The binder covers a surface of 8-oxo-dGTP diphosphatase from Actinomycetes that takes in the start of a helix, part of a beta sheet and the neighbouring loops. Hydrophobic side chains from the helix and strands lie alongside arginines, polar loop residues and exposed backbone. The binder is a helical miniprotein of 93 residues.

Target sequence: MVGAIVHHDGDVLLLERVPDDFLGGIEELPSGGVEDGETLIGALAREPAEEIGWTGPPAIDSRFVGSFDYTSASGRRARQFTVSVYAEGRAVVLSDEHAAHRWIHPSALAGARVTPETEAVIREWVSSHQ

Starting binder sequence: SREEFYKYLQEANKILKEMSKELKKLKDEGKLTREEAEKIIKKHAEKILGMDATRDPKRFLVKALLAQVFEVLGDEFRMVEPYVEKVRKEVNQ

Predicted structure:
Amino acid sequence: MVGAIVHHDGDVLLLERVPDDFLGGIEELPSGGVEDGETLIGALAREPAEEIGWTGPPAIDSRFVGSFDYTSASGRRARQFTVSVYAEGRAVVLSDEHAAHRWIHPSALAGARVTPETEAVIREWVSSHQ
Amino acid sequence: SREEFYKYLQEANKILKEMSKELKKLKDEGKLTREEAEKIIKKHAEKILGMDATRDPKRFLVKALLAQVFEVLGDEFRMVEPYVEKVRKEVNQ
């Protein structure tokens, strides 16, 4: 799995899962699975278009990589490779997997409905960027 | 630059595809051993480190390669996890 800390002017993009999904209503980073025959690098190029409607190569910050383990809905061990992506603006076009989006300053993260793993990777990113 | 990093991504993507094919072949044939997996990982990590790029792009791309090992091996990742952690620590220096 790949994910992105998409940020603009110090705020981070969070997406709210539709209520009918696993952990419905939770807020998460833009993320997605690696498809058959695809690498993590291929998924990083594809996911921004699918999740938030962006085209062109993502502005990845090569100084940051976050990784965390989690248990999927099927009970299998999984790992998310998380990158930092500069956003040139805040316009977002959601897929039907997400009900809403917002840009949140990391200082408000304690009040957000995020998993502990998502909170930890965002805090790691904050520490790396000062 | 953004354009240079995109070129590095494209080059590394080919390396990740080759590594993934080699690992998956052994896994599917039931021939995957720790020693053979480590050789394959090392070979392809060295290809990334040999790229004409600066340190931060190379470190990022080696970490992407290591994450790709997890994607390919799934439940069998445990056999190489100590080696993967060793490589990750080395590139962070």

Every structure and binding effect described here is computed, not measured. Each variant is made from the best design so far, called the reference, and compared with it. Mutations are always in the binder, and target residues are labelled as such.

Checked F60Y/A64S in silico; looks like a large downgrade from the starting design. F60, on helix 3, lies against target I60, S62, V65, F81 and V83. Tyrosine keeps all of these except target F81, which S64 also loses while only grazing target L40. Both mutations bring a hydroxyl to a largely hydrophobic patch, a plausible cost that cannot be assigned to either alone.

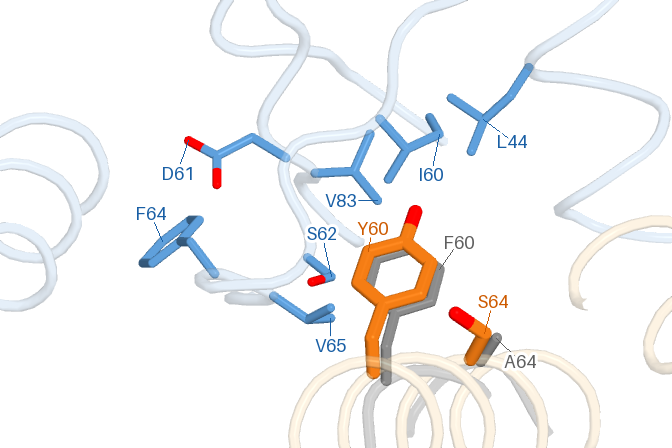
F60Y/A64S near target I60, S62, V65 and V83, with old side chains in gray, new ones in orange and target residues in blue. Throughout, dashed lines are the polar contacts of just the one model drawn; the text counts only contacts that most of the models share.

With N13L/L16A, the predicted affinity of the binder for the target falls sharply. In the reference, both helix 1 residues sit on target I41, while N13 hydrogen-bonds to target T39 and L16 rests against it. The variant cannot be placed reliably. Leucine's side chain cannot make that hydrogen bond and alanine has little reach, so either change could loosen helix 1.

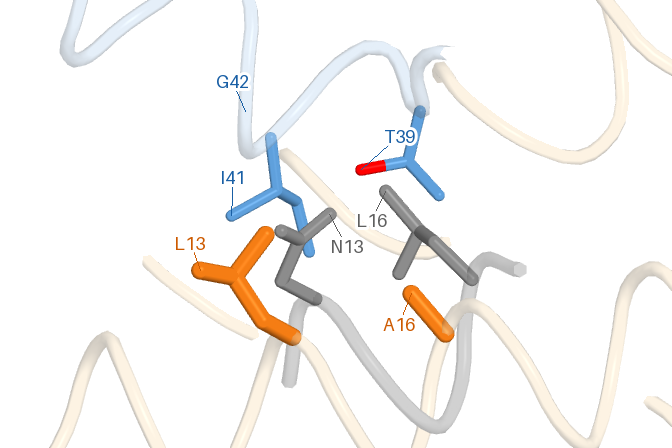
N13L/L16A beside target T39, I41 and G42.

Predicted affinity class for A12W/F77E: compromised. W12 turns a marginal contact with target I41 into real packing, and E77 forms a salt bridge with target R79, which F77 only brushes. Binder L61 also reaches target I41, and binder D75 pairs with target R77. However, F5 loses target S62, N13 loses target I41 and F60 loses target F81. The gains may come at the price of a poorer fit elsewhere.

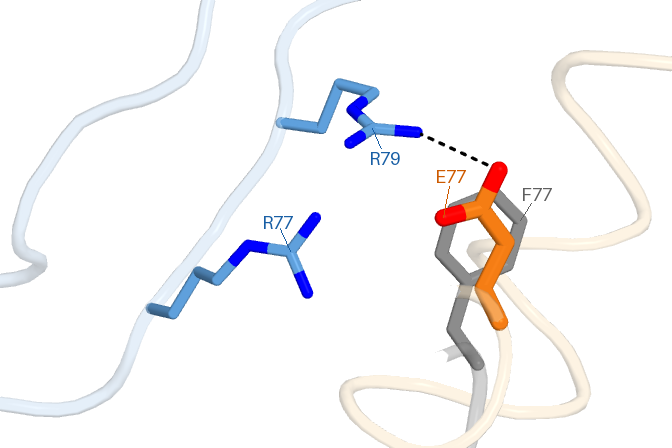
F77E with target R77 and R79.

Checked Y8F/L9F computationally; looks like a weaker binder. Position 8 has no lasting target contact with either side chain. F9 keeps the leucine's contact with target I41 and adds target L44, while binder A64 also gains target I41. The contacts do not explain the decline.

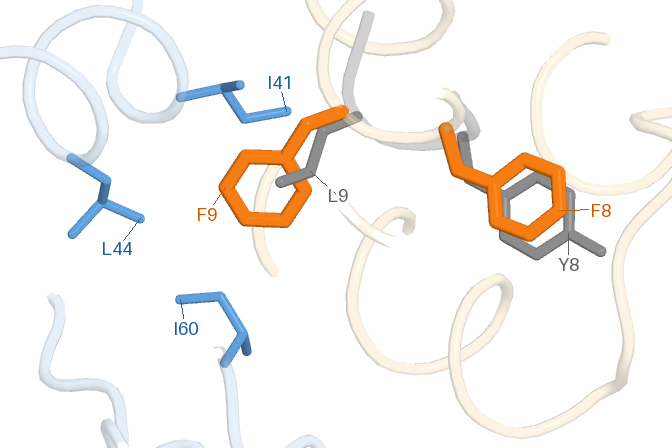
Y8F/L9F with target I41, L44 and I60.

With L16K/F60W, modelled affinity drops steeply. No dependable pose emerges, so only the old contacts are available to read. Lysine puts a charge where L16 meets target T39 and I41, and tryptophan may be too bulky for the F60 site among target I60, V65, F81 and V83.

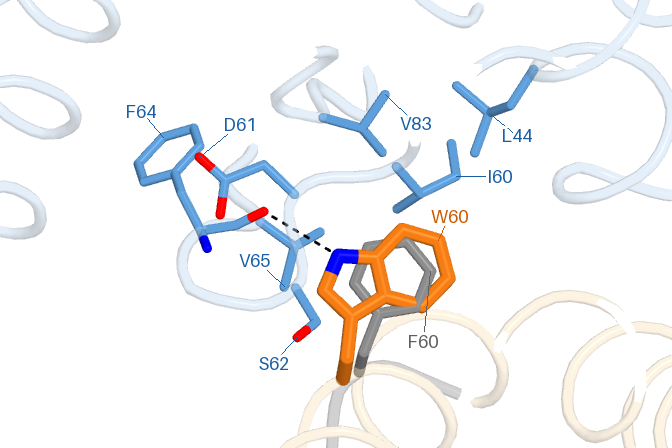
F60W among target L44, I60, S62, V65 and V83.

Computed affinity class for Y6E/F60I: badly compromised. The reference lays Y6 against target P57 and F60 across the hydrophobic patch, but the variant's placement is uncertain. Both rings are gone, and neither a charged glutamate nor a shorter, branched isoleucine is likely to reproduce their flat packing surfaces.

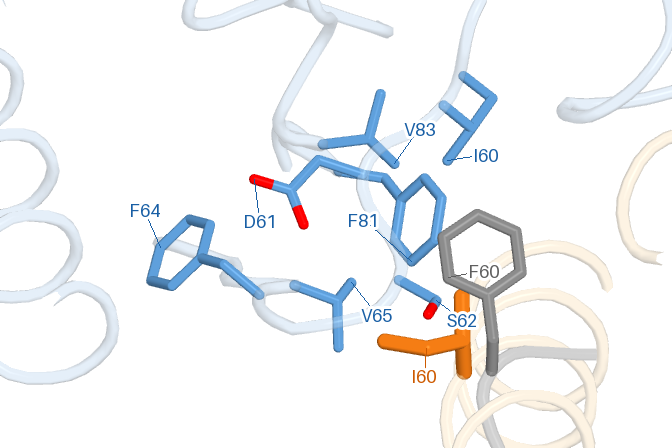
F60I with target I60, S62, V65, F81 and V83.

Checked L16V/F70A in silico; looks like a major binder downgrade. V16 still touches target T39 and I41. F70 lies along target R77, A78 and R79, whereas A70 scarcely reaches the last of these. Binder E71 also loses its hydrogen bond to the target M1 backbone and its contact with target V34, and F60 loses target F81. The missing ring is the more visible change, though it is not tested separately.

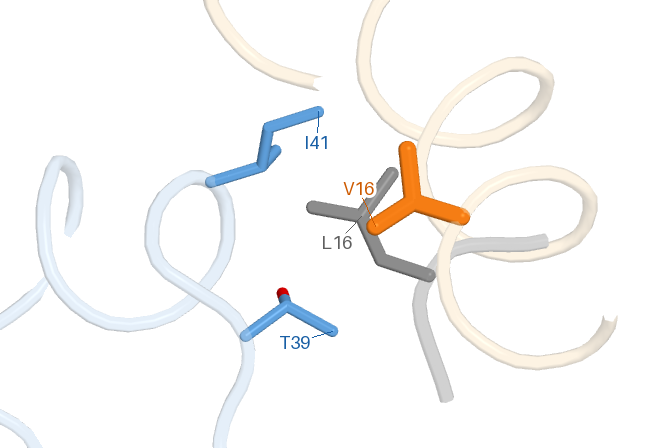
L16V next to target T39 and I41.

With K17R/K63W, predicted affinity stays about where it is. R17 rests on target T39 as the lysine does. W63 keeps target V65 and extends to target F81 and V83, while binder E71 loses target L40. The added aromatic packing brings no apparent net benefit in this pair, and the starting design remains the reference.

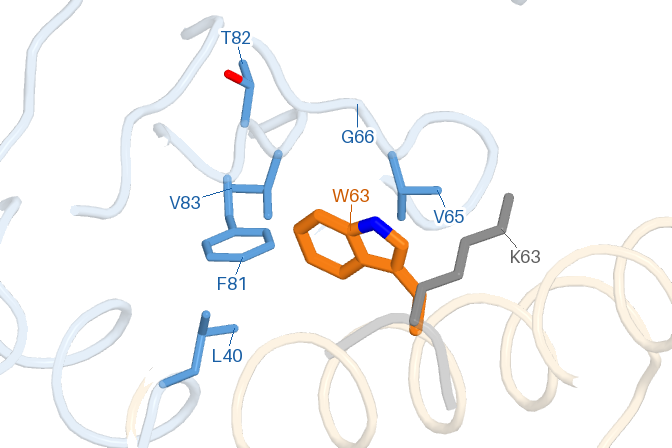
K63W near target L40, V65, F81 and V83.

Expected affinity class for A12V/Q68R: severely compromised. In the reference, A12 lies at the edge of contact with target I41, and Q68 touches target T39 and hydrogen-bonds to the target L40 backbone. The variant has no trustworthy pose. Arginine may suit this site poorly, since the start of a helix generally presents backbone NH groups that prefer an acceptor.

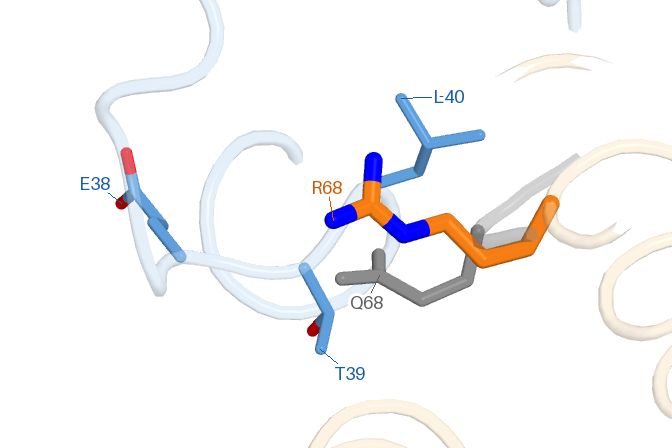
Q68R beside target E38, T39 and L40.

Checked F60L/E81D by computation; looks like a much poorer binder. Of the phenylalanine's partners, L60 retains only target S62. D81, a methylene shorter than glutamate, loses the salt bridge to target R79, and binder E71 loses target V34. New contacts from D56 to target S62, and from L61 and A64 to target I41, apparently do not make up for this.

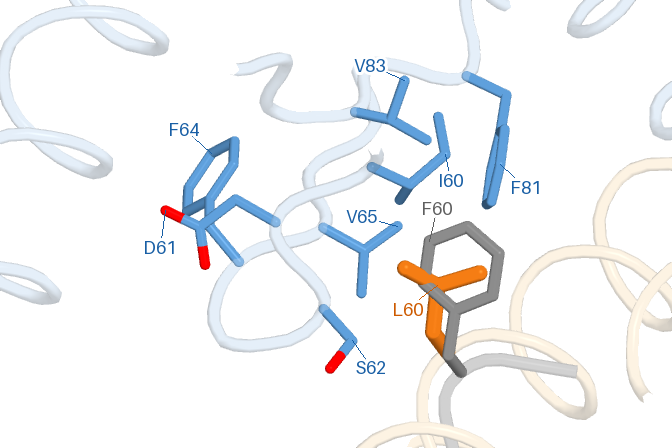
F60L with target I60, S62, V65, F81 and V83.

With Y6Q/K63N, the predicted affinity of the binder rises. Q6 preserves the tyrosine's contact with target P57 and adds a hydrogen bond to the backbone of target P58. N63 touches target V65, as K63 does. An amide is well suited to exposed loop backbone, so the new bond is a plausible source of the gain, although N63 may contribute. Both mutations are carried forward in the new reference.

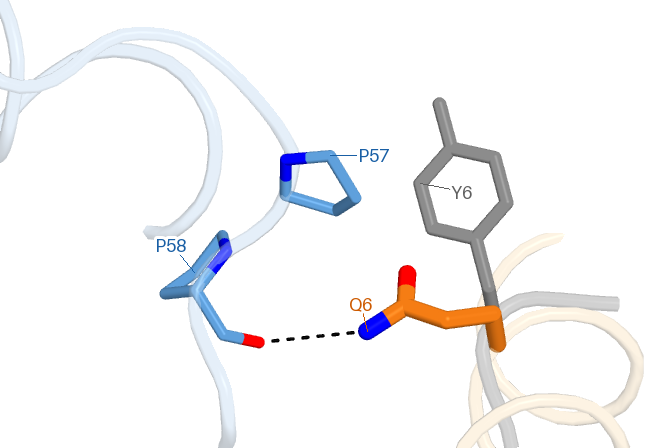
Y6Q beside target P57 and P58.

Predicted affinity class for L9F/F60Y: heavily compromised relative to the new reference. F9 stays on target I41, which A64 now also touches, but Y60 again lacks the contact with target F81. Q6 loses its bond to target P58, and D56 leaves target R63. Both variants containing F60Y fare very poorly, which suggests that the hydroxyl is unwelcome, though each has a second mutation.

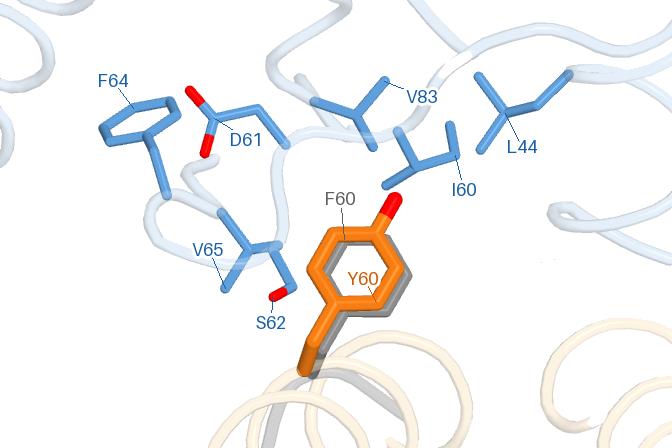
F60Y among target I60, S62, V65 and V83.

Checked E71D/E85Y in silico; looks like a steep downgrade. E71 hydrogen-bonds to the target M1 backbone and lies against target V34 and L40, while D71 manages only a faint contact with target V34. Y85 skims target D69 and R79 from a position that previously has no steady partner. Aspartate preserves the charge, so reach may be what matters at position 71.

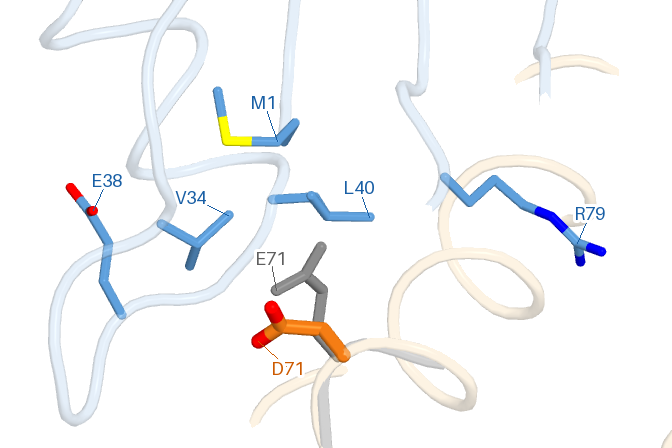
E71D with target M1, V34 and L40.

With F77L/E81R, computed affinity falls a long way. In this reference E81 forms salt bridges with target R77 and R79, and R81 instead puts a positive charge close to target R79. L77 gives up the phenylalanine's light touch on that arginine, and D56 loses target R63. Trading attraction for repulsion is a likely part of the cost.

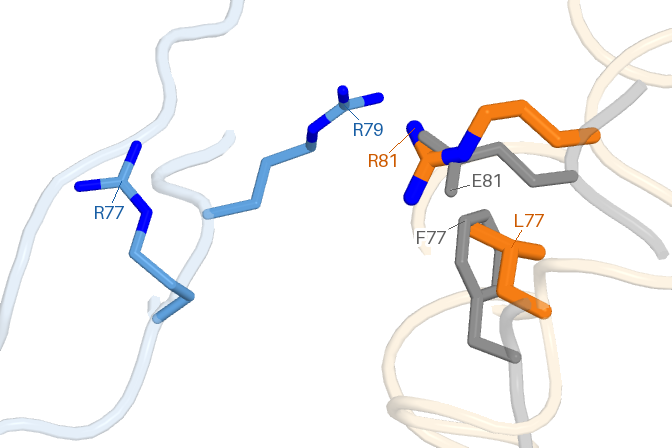
F77L/E81R with target R77 and R79.

Modelled affinity class for N13Y/R59D: strongly compromised. Y13 spreads over target T39, I41 and G42 but lacks the asparagine's hydrogen bond to target T39. R59 bonds to the backbone of target R63 in the reference, and D59 finds no stable partner. Wider packing seems not to compensate for the lost hydrogen bonds.

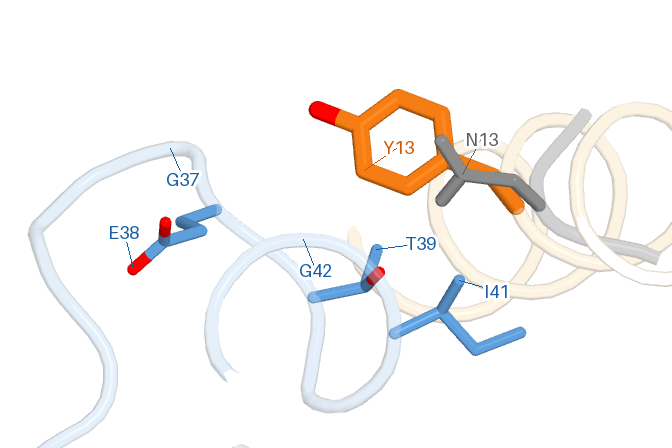
N13Y near target T39, I41 and G42.

Checked L9N/E81P in silico; looks like a far weaker binder. N9 still meets target I41, but offers a polar amide to a hydrocarbon side chain. P81 gives up the salt bridges to target R77 and R79, and proline may also distort helix 4. Binder D56 gains target S62, evidently too little to offset these changes.

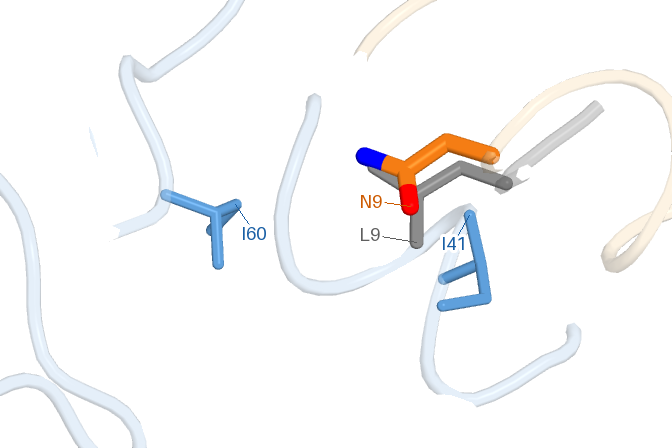
L9N with target I41 and I60.

With L9V/D56Y, expected affinity falls sharply. The reference has L9 on target I41 and D56 on target R63, and the variant cannot be positioned with confidence. Valine is shorter than leucine and less favorable in a helix, while tyrosine replaces a small acidic group beside an arginine with a large neutral one. Either could be responsible.

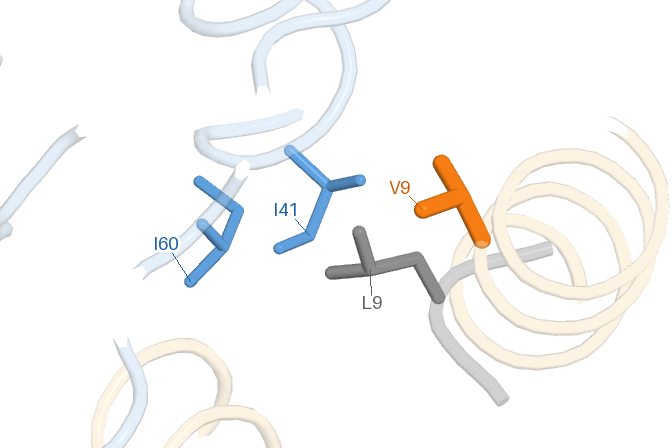
L9V with target I41 and I60.

Predicted affinity class for L61I/F70K: greatly compromised. L61 only grazes target I41 in the reference, while F70 lies against target A78 and R79. The variant's binding geometry is unresolved. Lysine removes the ring and adds positive charge near target arginines, a plausible penalty, though an effect of branching at position 61 cannot be excluded.

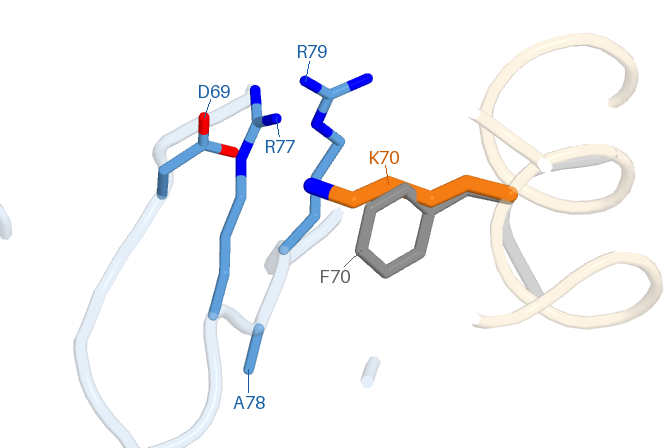
F70K, laid onto the reference pose, with target D69, R77, A78 and R79.

Checked A67G/F77Y in silico; looks like a binder upgrade. Y77 hydrogen-bonds to target R79, which F77 hardly reaches. G67 gives up the alanine's contact with target F81 and only brushes target L40, and E81 loses its salt bridge to target R79 while keeping the one to target R77. The tyrosine hydroxyl may outweigh these losses by giving the arginine an acceptor, but the glycine's share is unknown. Both mutations are kept.

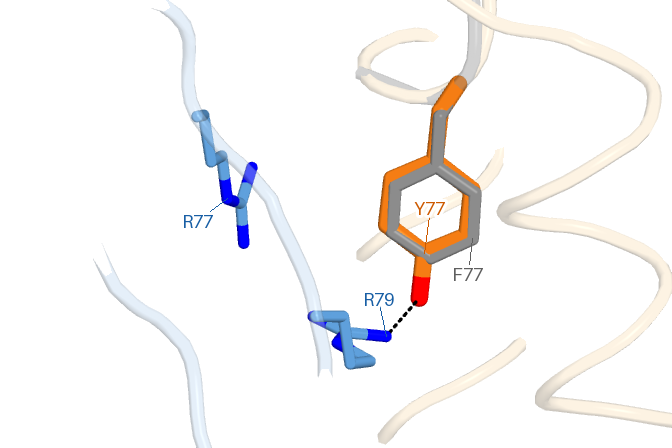
F77Y beside target R77 and R79.

The best design overall is this variant, Y6Q/K63N/A67G/F77Y relative to the start. It is predicted to bind far better than the starting design, and its interface is modelled with confidence.

Final binder sequence: SREEFQKYLQEANKILKEMSKELKKLKDEGKLTREEAEKIIKKHAEKILGMDATRDPKRFLVNALLGQVFEVLGDEYRMVEPYVEKVRKEVNQ

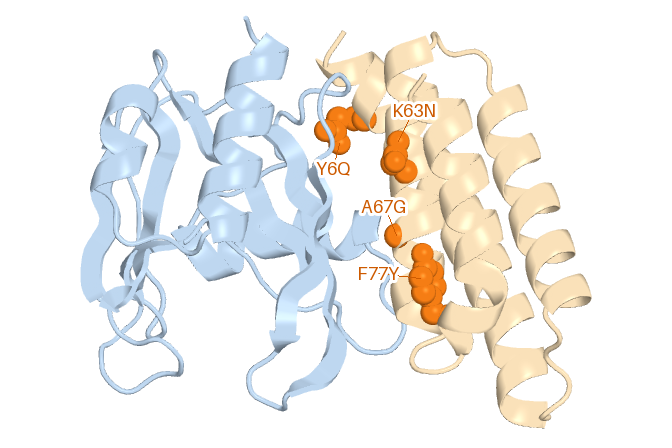
The whole final complex, with the target in pale blue, the binder in pale orange and the side chains that differ from the start as orange spheres.

The predictions favor a closely fitted hydrophobic centre on this target. Because mutations come in pairs, each positional preference is an inference. F60 has the broadest footprint, covering target I60, S62, V65, F81 and V83, and every variant with tyrosine, tryptophan, isoleucine or leucine there fares far worse. Leucines at 9 and 16 suit target I41 better than the alternatives tried. F70 supplies a flat face for target R77, A78 and R79 that alanine and lysine lack.

Around that centre, the predictions favor polar side chains of the right length: Q6 for the target P58 backbone, N13 for target T39, Q68 for the target L40 backbone and E71 for the target M1 backbone. On helix 4, they favor Y77 as a hydrogen-bond partner for target R79 and E81 as a counter-charge for target R77. Position 63 appears tolerant, accepting lysine, tryptophan or asparagine. The changes to avoid are resizing the central hydrophobic residues or making them polar, shortening the glutamates at 71 and 81, placing positive charge beside the target arginines, and adding bulk at the expense of existing packing or hydrogen bonds.